Client: What surface does my nanobody cover on this bacterial transporter?

Target: MSKEQPNNPLHGVTLEQVVVKLQEHYGWNGLAERIDINCFKSDPSVKSSLKFLRKTQWARDKVEHLYISTFEKRFPWK

Starting nanobody: EVKLVESGGGLVQPGGSLRLSCAASGFTFDFYAMGWYRQTPGKQRDLVADIGYNGDANYGDSVKGRFTISRDNTKNTVYLQMNSLKPEDTAVYYCARPSDDPDSDDFYWGQGTQVTVSS

Predicted structure:
């Protein structure tokens, strides 16, 4: 009996985990450079970012797309 | 079930062109990097080109300027345009997708398509 493999890199990843990993990777300044939303510029925090992103689908889409491109698994070049 | 099906291989003269296709199903195609490998008998599969989520591409040194990888997310298909083909490009070409396991070097593979460059 085989286990079903995940076939979506967001599978099992909460929006909070997305924001935390992006902030750890880029920092708030780096996030603000990549996605122009005020919650990354003015008094940024994970909590305030989540509040905004849960209400704002276009911003959430941009954040999730950035997460996918940042942490996507690529091929091992020599 | 992840499925990758290559097509477009064949026999071509040196200097000729071929376009390979890889039809993908069983996963959210848009979200994954895709790659082309090639293999000659008795040798390891060599990475030829890859293309990322956002369309950025990398190429092996021996194919840069001659091959172009592209993707069409509306058709769940990745392509390899091969121009100025040389006899050393003769190989079985495989489409690949990385596994989801970040600690694994395993890939999903297609069945392969034969490319033969010969005068």
């Amino acid at each position: 009996m085989s286990k079903e493999q995940p076939n979506n890199p967001l599978h099992g990843v909460t929006l909070e985990q997305v924001v935390v990993k992006l902030q750890e990777h880029y920092g708030w300044n780096g996030l603000a450079e990549r996605i122009d939303i005020n919650c990354f510029k003015s008094d940024p925090s994970v909590k305030s970012s989540l509040k905004f992103l849960r209400k704002t689908q276009w911003a959430r889409d941009k954040v999730e797309h950035l997460y996918i491109s940042t942490f996507e698994k690529r091929f091992p070049w020599k | 079930e992840v499925k990758l099906v290559e097509s477009g291989g064949g026999l071509v003269q040196p200097g000729g062109s071929l376009r390979l296709s890889c039809a993908a199903s069983g996963f959210t195609f848009d979200f994954y990097a895709m790659g082309w490998y090639r293999q000659t008998p008795g040798k390891q599969r060599d990475l030829v080109a890859d293309i990322g989520y956002n369309g950025d591409a990398n190429y092996g040194d021996s194919v840069k300027g001659r091959f172009t990888i592209s993707r069409d997310n509306t058709k769940n298909t990745v392509y390899l345009q091969m121009n100025s083909l040389k006899p050393e490009d003769t190989a079985v070409y495989y489409c690949a997708r990385p596994s989801d396991d970040p600690d694994s070097d395993d890939f999903y593979w297609g069945q392969g398509t034969q490319v033969t460059v010969s005068s």

Consultant: It covers the target's N7 to P9 loop, a helix bearing H65, I68 and S69, and the loop from E72 to W77. Numbering is sequential along each chain, with no antibody scheme. All structures and outcomes here are computed rather than measured, so real binding may differ.

Client: Suppose I claim that Y108R makes a better binder than the start. Do you agree?

Consultant: I disagree; predicted binding is about equal. The CDR3 tyrosine has no stable target contact, and arginine only grazes target N7, apparently adding little. The starting design stays.

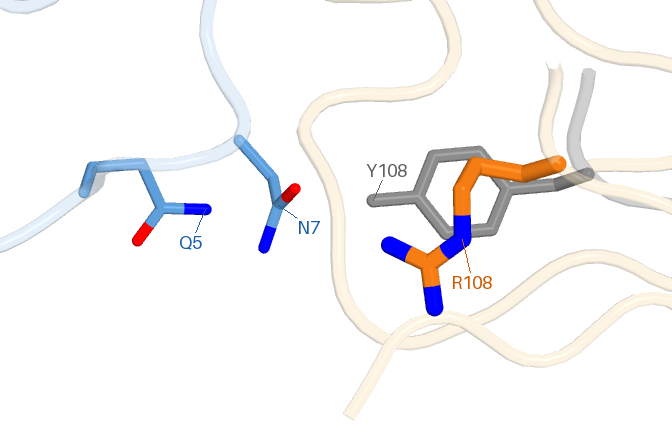
Y108R near target Q5 and N7, with the old side chain gray, the new one orange and target residues blue. Throughout, dashed lines are the polar contacts of just the one model drawn; the text follows the consensus of the predictions, so the two can differ.

Client: Does Y32S with D50W bind less well?

Consultant: Yes, less well, by prediction. In CDR1, Y32 lies against target N7, N8 and P9 and hydrogen-bonds to N8's backbone. In CDR2, D50 forms a salt bridge with target R74, touches F75 and hydrogen-bonds to W77. The variant cannot be placed reliably, and this trial cannot divide the blame.

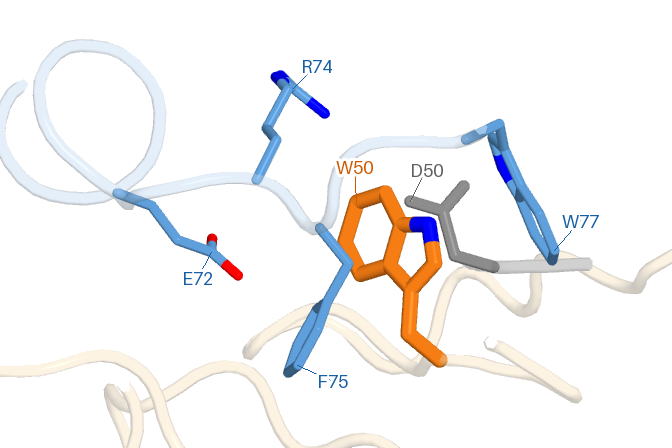
D50W beside target E72, R74, F75 and W77.

Client: Is D50I alone an improvement?

Consultant: No, a predicted regression, with an uncertain binding position. Isoleucine can supply neither the salt bridge to target R74 nor the hydrogen bond to W77, suggesting that this site needs aspartate's polar chemistry.

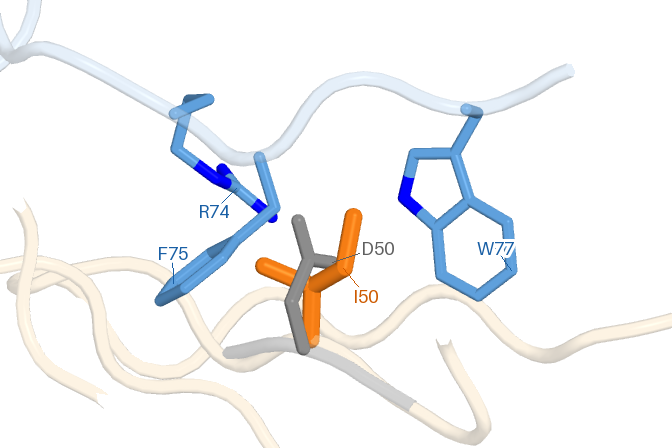
D50I overlaid on the earlier pose, with target R74, F75 and W77.

Client: Should I prioritize D101Y?

Consultant: There is no particular reason to; expected binding is unchanged. Both residues at this CDR3 position hydrogen-bond to target K73 through their backbone, so the side chain probably matters little.

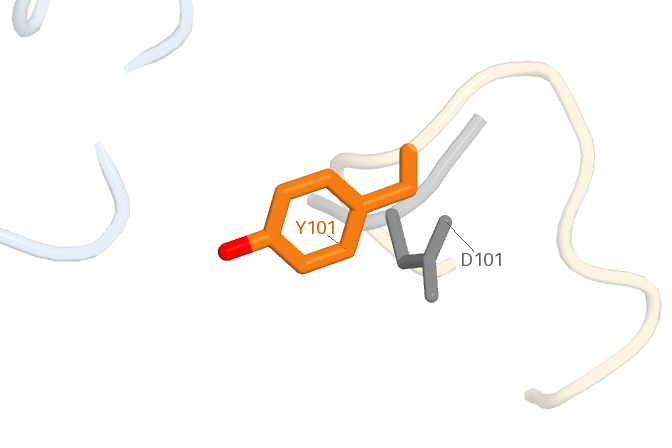
D101Y, with no target residue near enough to draw.

Client: Agree or disagree: R97G with S104T beats the start?

Consultant: Disagree; they are modelled as about equal. In CDR3, R97's hydrogen bond to target N7 gives way to glycine's faint contact with F75. T104 keeps serine's backbone bond to target K73, while binder D101 loses its own. Neither lost bond seems essential.

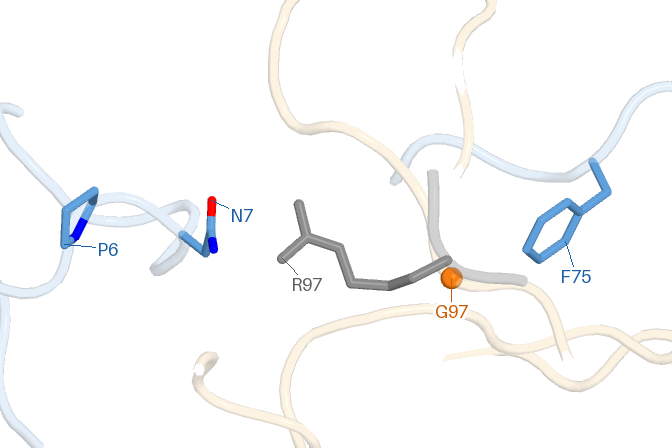
R97G with target P6, N7 and F75.

Client: Does A33Y weaken binding?

Consultant: Yes, in the prediction. A33 in CDR1 nestles against target R74 and F75. With tyrosine, no dependable arrangement emerges; the ring is probably too large for that space.

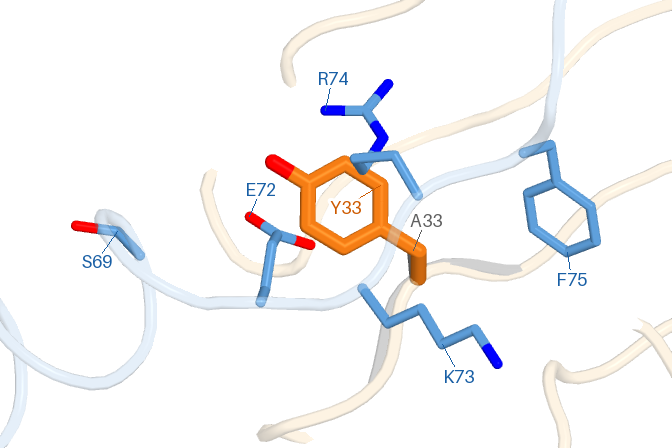
A33Y overlaid on the earlier pose, with target S69 and E72 through F75.

Client: Does S104K improve on the start?

Consultant: No, computed binding is neither better nor worse. The backbone bond to target K73 survives. Lysine's flexibility may let it keep its positive charge away from K73's.

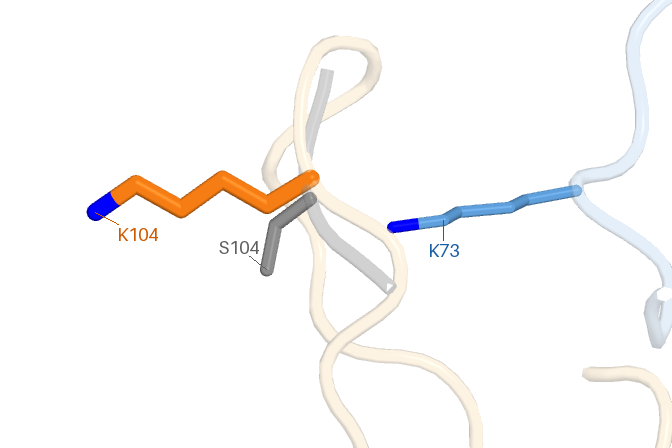
S104K beside target K73.

Client: Should G52D be high on my list to make?

Consultant: No, move it down; predicted binding falls. G52 in CDR2 brushes target E72 and R74, and the variant's placement is unreliable. Aspartate might crowd that loop or repel E72.

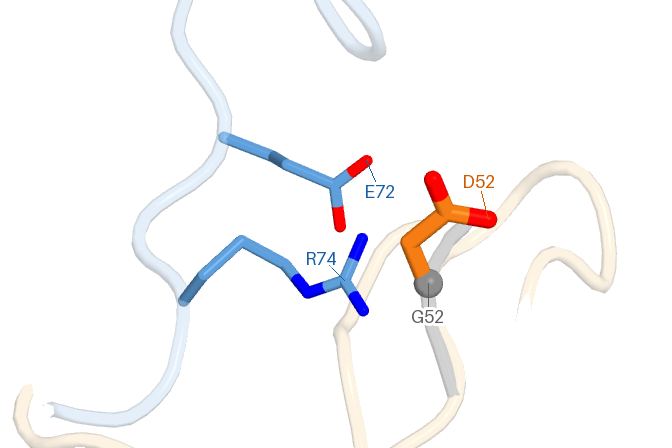
G52D overlaid on the earlier pose, with target E72 and R74.

Client: Would you agree that G35E gives a better binder?

Consultant: I disagree; it is predicted to bind far worse. G35 in CDR1 sits just within reach of target F75. The variant has no trustworthy pose, but glutamate plausibly pushes bulk and charge into the space holding that hydrophobic ring.

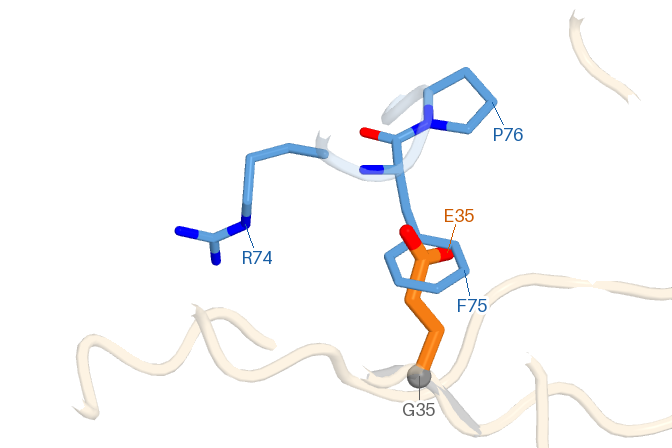
G35E overlaid on the earlier pose, with target R74, F75 and P76.

Client: Does S104Y bind less well than the start?

Consultant: No, just as well, as modelled. Binder positions 104 and 101 both lose their backbone bonds to target K73, and binder A33 loses contact with target F75. The contacts don't explain why this is tolerated. The start remains the best design so far.

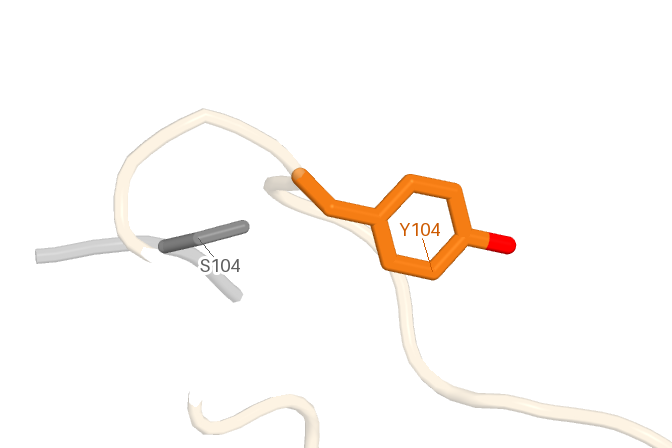
S104Y with the old binder overlaid on the new pose and no target residue near enough to draw.

Client: Is S99D together with F107I an improvement?

Consultant: Yes, a predicted improvement, and both CDR3 replacements carry forward. S99 only skims target K73, whereas D99 bonds to it through the backbone and hydrogen-bonds to target Q5. I107 keeps phenylalanine's contact with target F75 but gives up P76. Binder D100 also gains a hydrogen bond to target N7's backbone. The added polar contacts may explain the gain, though neither replacement is tried alone.

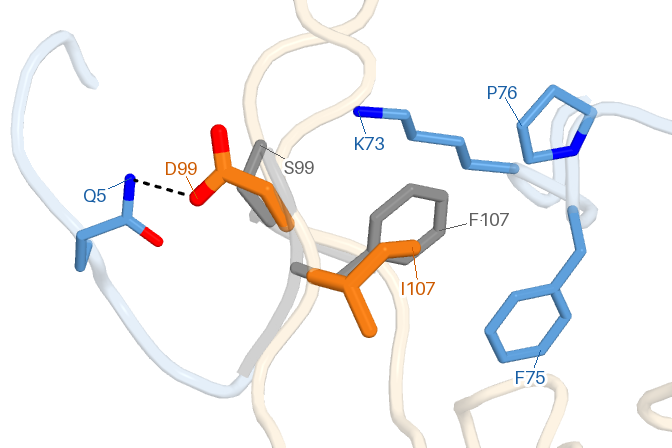
S99D and F107I with target Q5, K73, F75 and P76.

Client: Should I prioritize adding F31N?

Consultant: No, leave it out; expected binding falls. F31 in CDR1 rests against target N8, P9 and I68. Asparagine keeps only P9 and I68, and binder T28 loses its hydrogen bonds to target N7. The large hydrophobic ring probably helps seat CDR1.

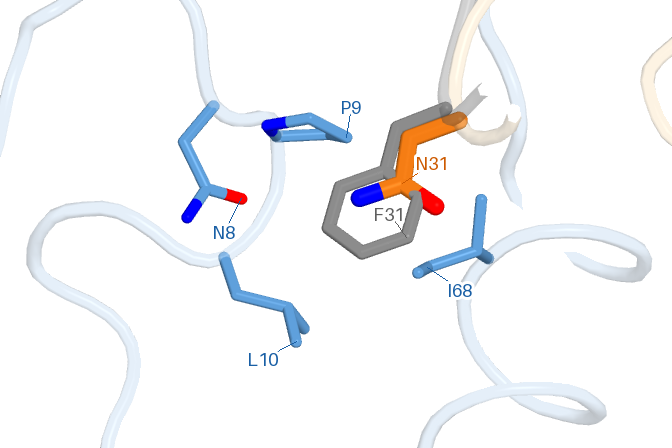
F31N with target N8, P9, L10 and I68.

Client: Say I claim S104D beats the best design so far. Agree or disagree?

Consultant: Agree; it is predicted to bind better, and it is kept. Aspartate retains the backbone bond to target K73 and adds a salt bridge with it. Negative charge is the likely reason, since threonine, lysine and tyrosine bring no gain here, albeit in the starting design.

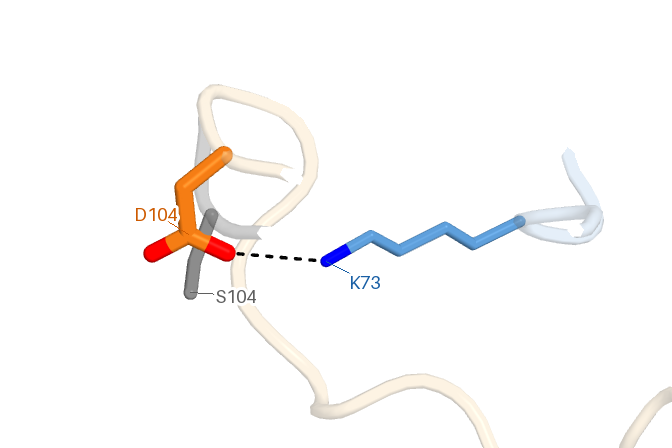
S104D beside target K73.

Client: Does adding N58D make it bind less well?

Consultant: No, computed binding holds level, and N58 stays. Both residues at this CDR2 position touch target W77, and aspartate adds a salt bridge to R74. That may be redundant, since binder D50 already pairs with this arginine.

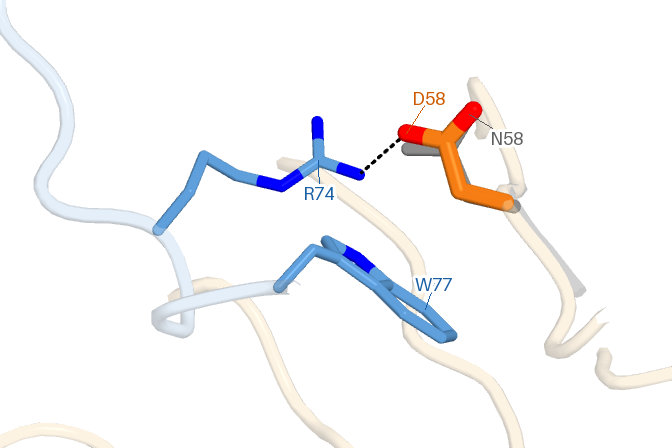
N58D with target R74 and W77.

Client: Does Y53S represent an improvement?

Consultant: Yes, a modelled improvement, and it carries forward. Y53 in CDR2 leans on target H65, I68 and S69, hydrogen-bonding to H65. Serine gives that up, keeps the backbone bond to target E72 and adds a side-chain bond to it. Binder D30 and F31 now reach target H65, and binder N54 meets target S69. Binder D56 loses both an unfavorable approach to target E72 and a salt bridge with R74, while binder F31 leaves target N8. The smaller residue may let its neighbors settle against the helix.

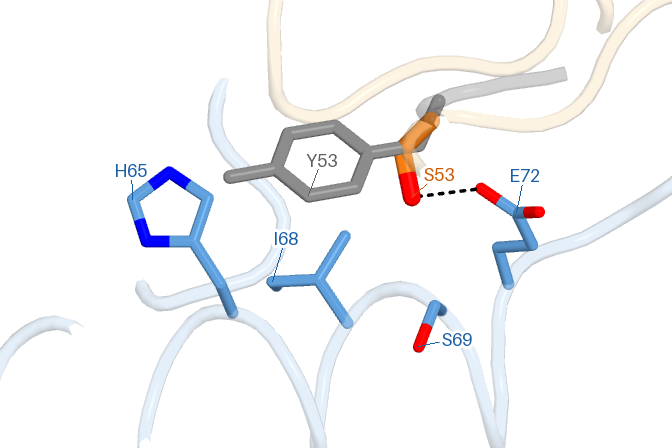
Y53S with target H65, I68, S69 and E72.

Client: Does D103P deserve priority?

Consultant: No, predicted binding falls sharply. Neither residue at this CDR3 position contacts the target consistently. Yet binder D99 loses its packing against target Q5 and its salt bridge with K73, and binder D100 loses its backbone bond to Q5. Proline's rigid backbone probably reshapes the loop.

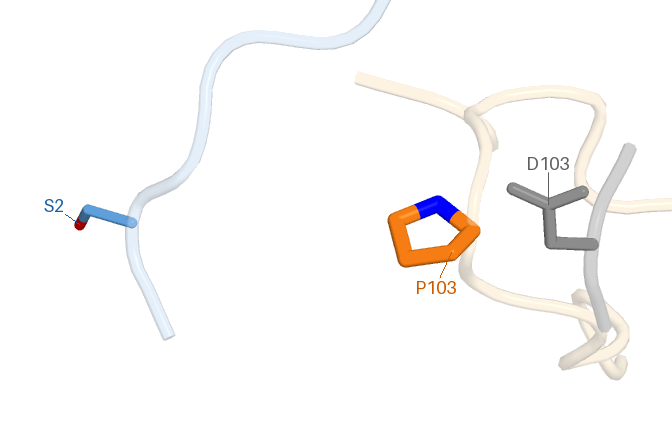
D103P near target S2.

Client: Which design comes out best overall?

Consultant: The one carrying Y53S, S99D, S104D and F107I. It is predicted to bind far better than the start, with a confidently modelled interface.

Final nanobody: EVKLVESGGGLVQPGGSLRLSCAASGFTFDFYAMGWYRQTPGKQRDLVADIGSNGDANYGDSVKGRFTISRDNTKNTVYLQMNSLKPEDTAVYYCARPDDDPDDDDIYWGQGTQVTVSS

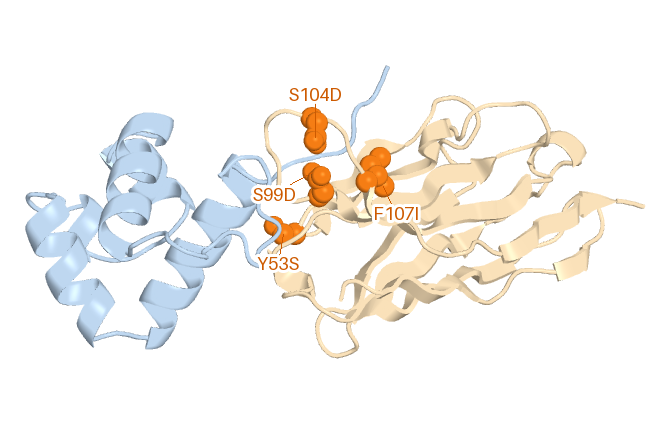
The final complex, with the target pale blue, the binder pale orange and side chains that differ from the start as orange spheres.

Client: So what does this target want from a binder?

Consultant: The predictions favor acidic side chains facing its basic pair: binder D99 and D104 at target K73, and binder D50 at target R74. Target F75 suits a hydrophobic cradle, formed by binder Y37, L47, A96, P98 and I107. Aromatics at binder 31 and 32 cover the target's N7 to P9 loop, and a small polar residue at binder 53 suits target E72.

They disfavor bulk or charge at the binder's small residues A33, G35 and G52, a hydrophobic residue at 50, loss of the ring at 31, and proline at 103, where loop shape appears to matter even without direct contact.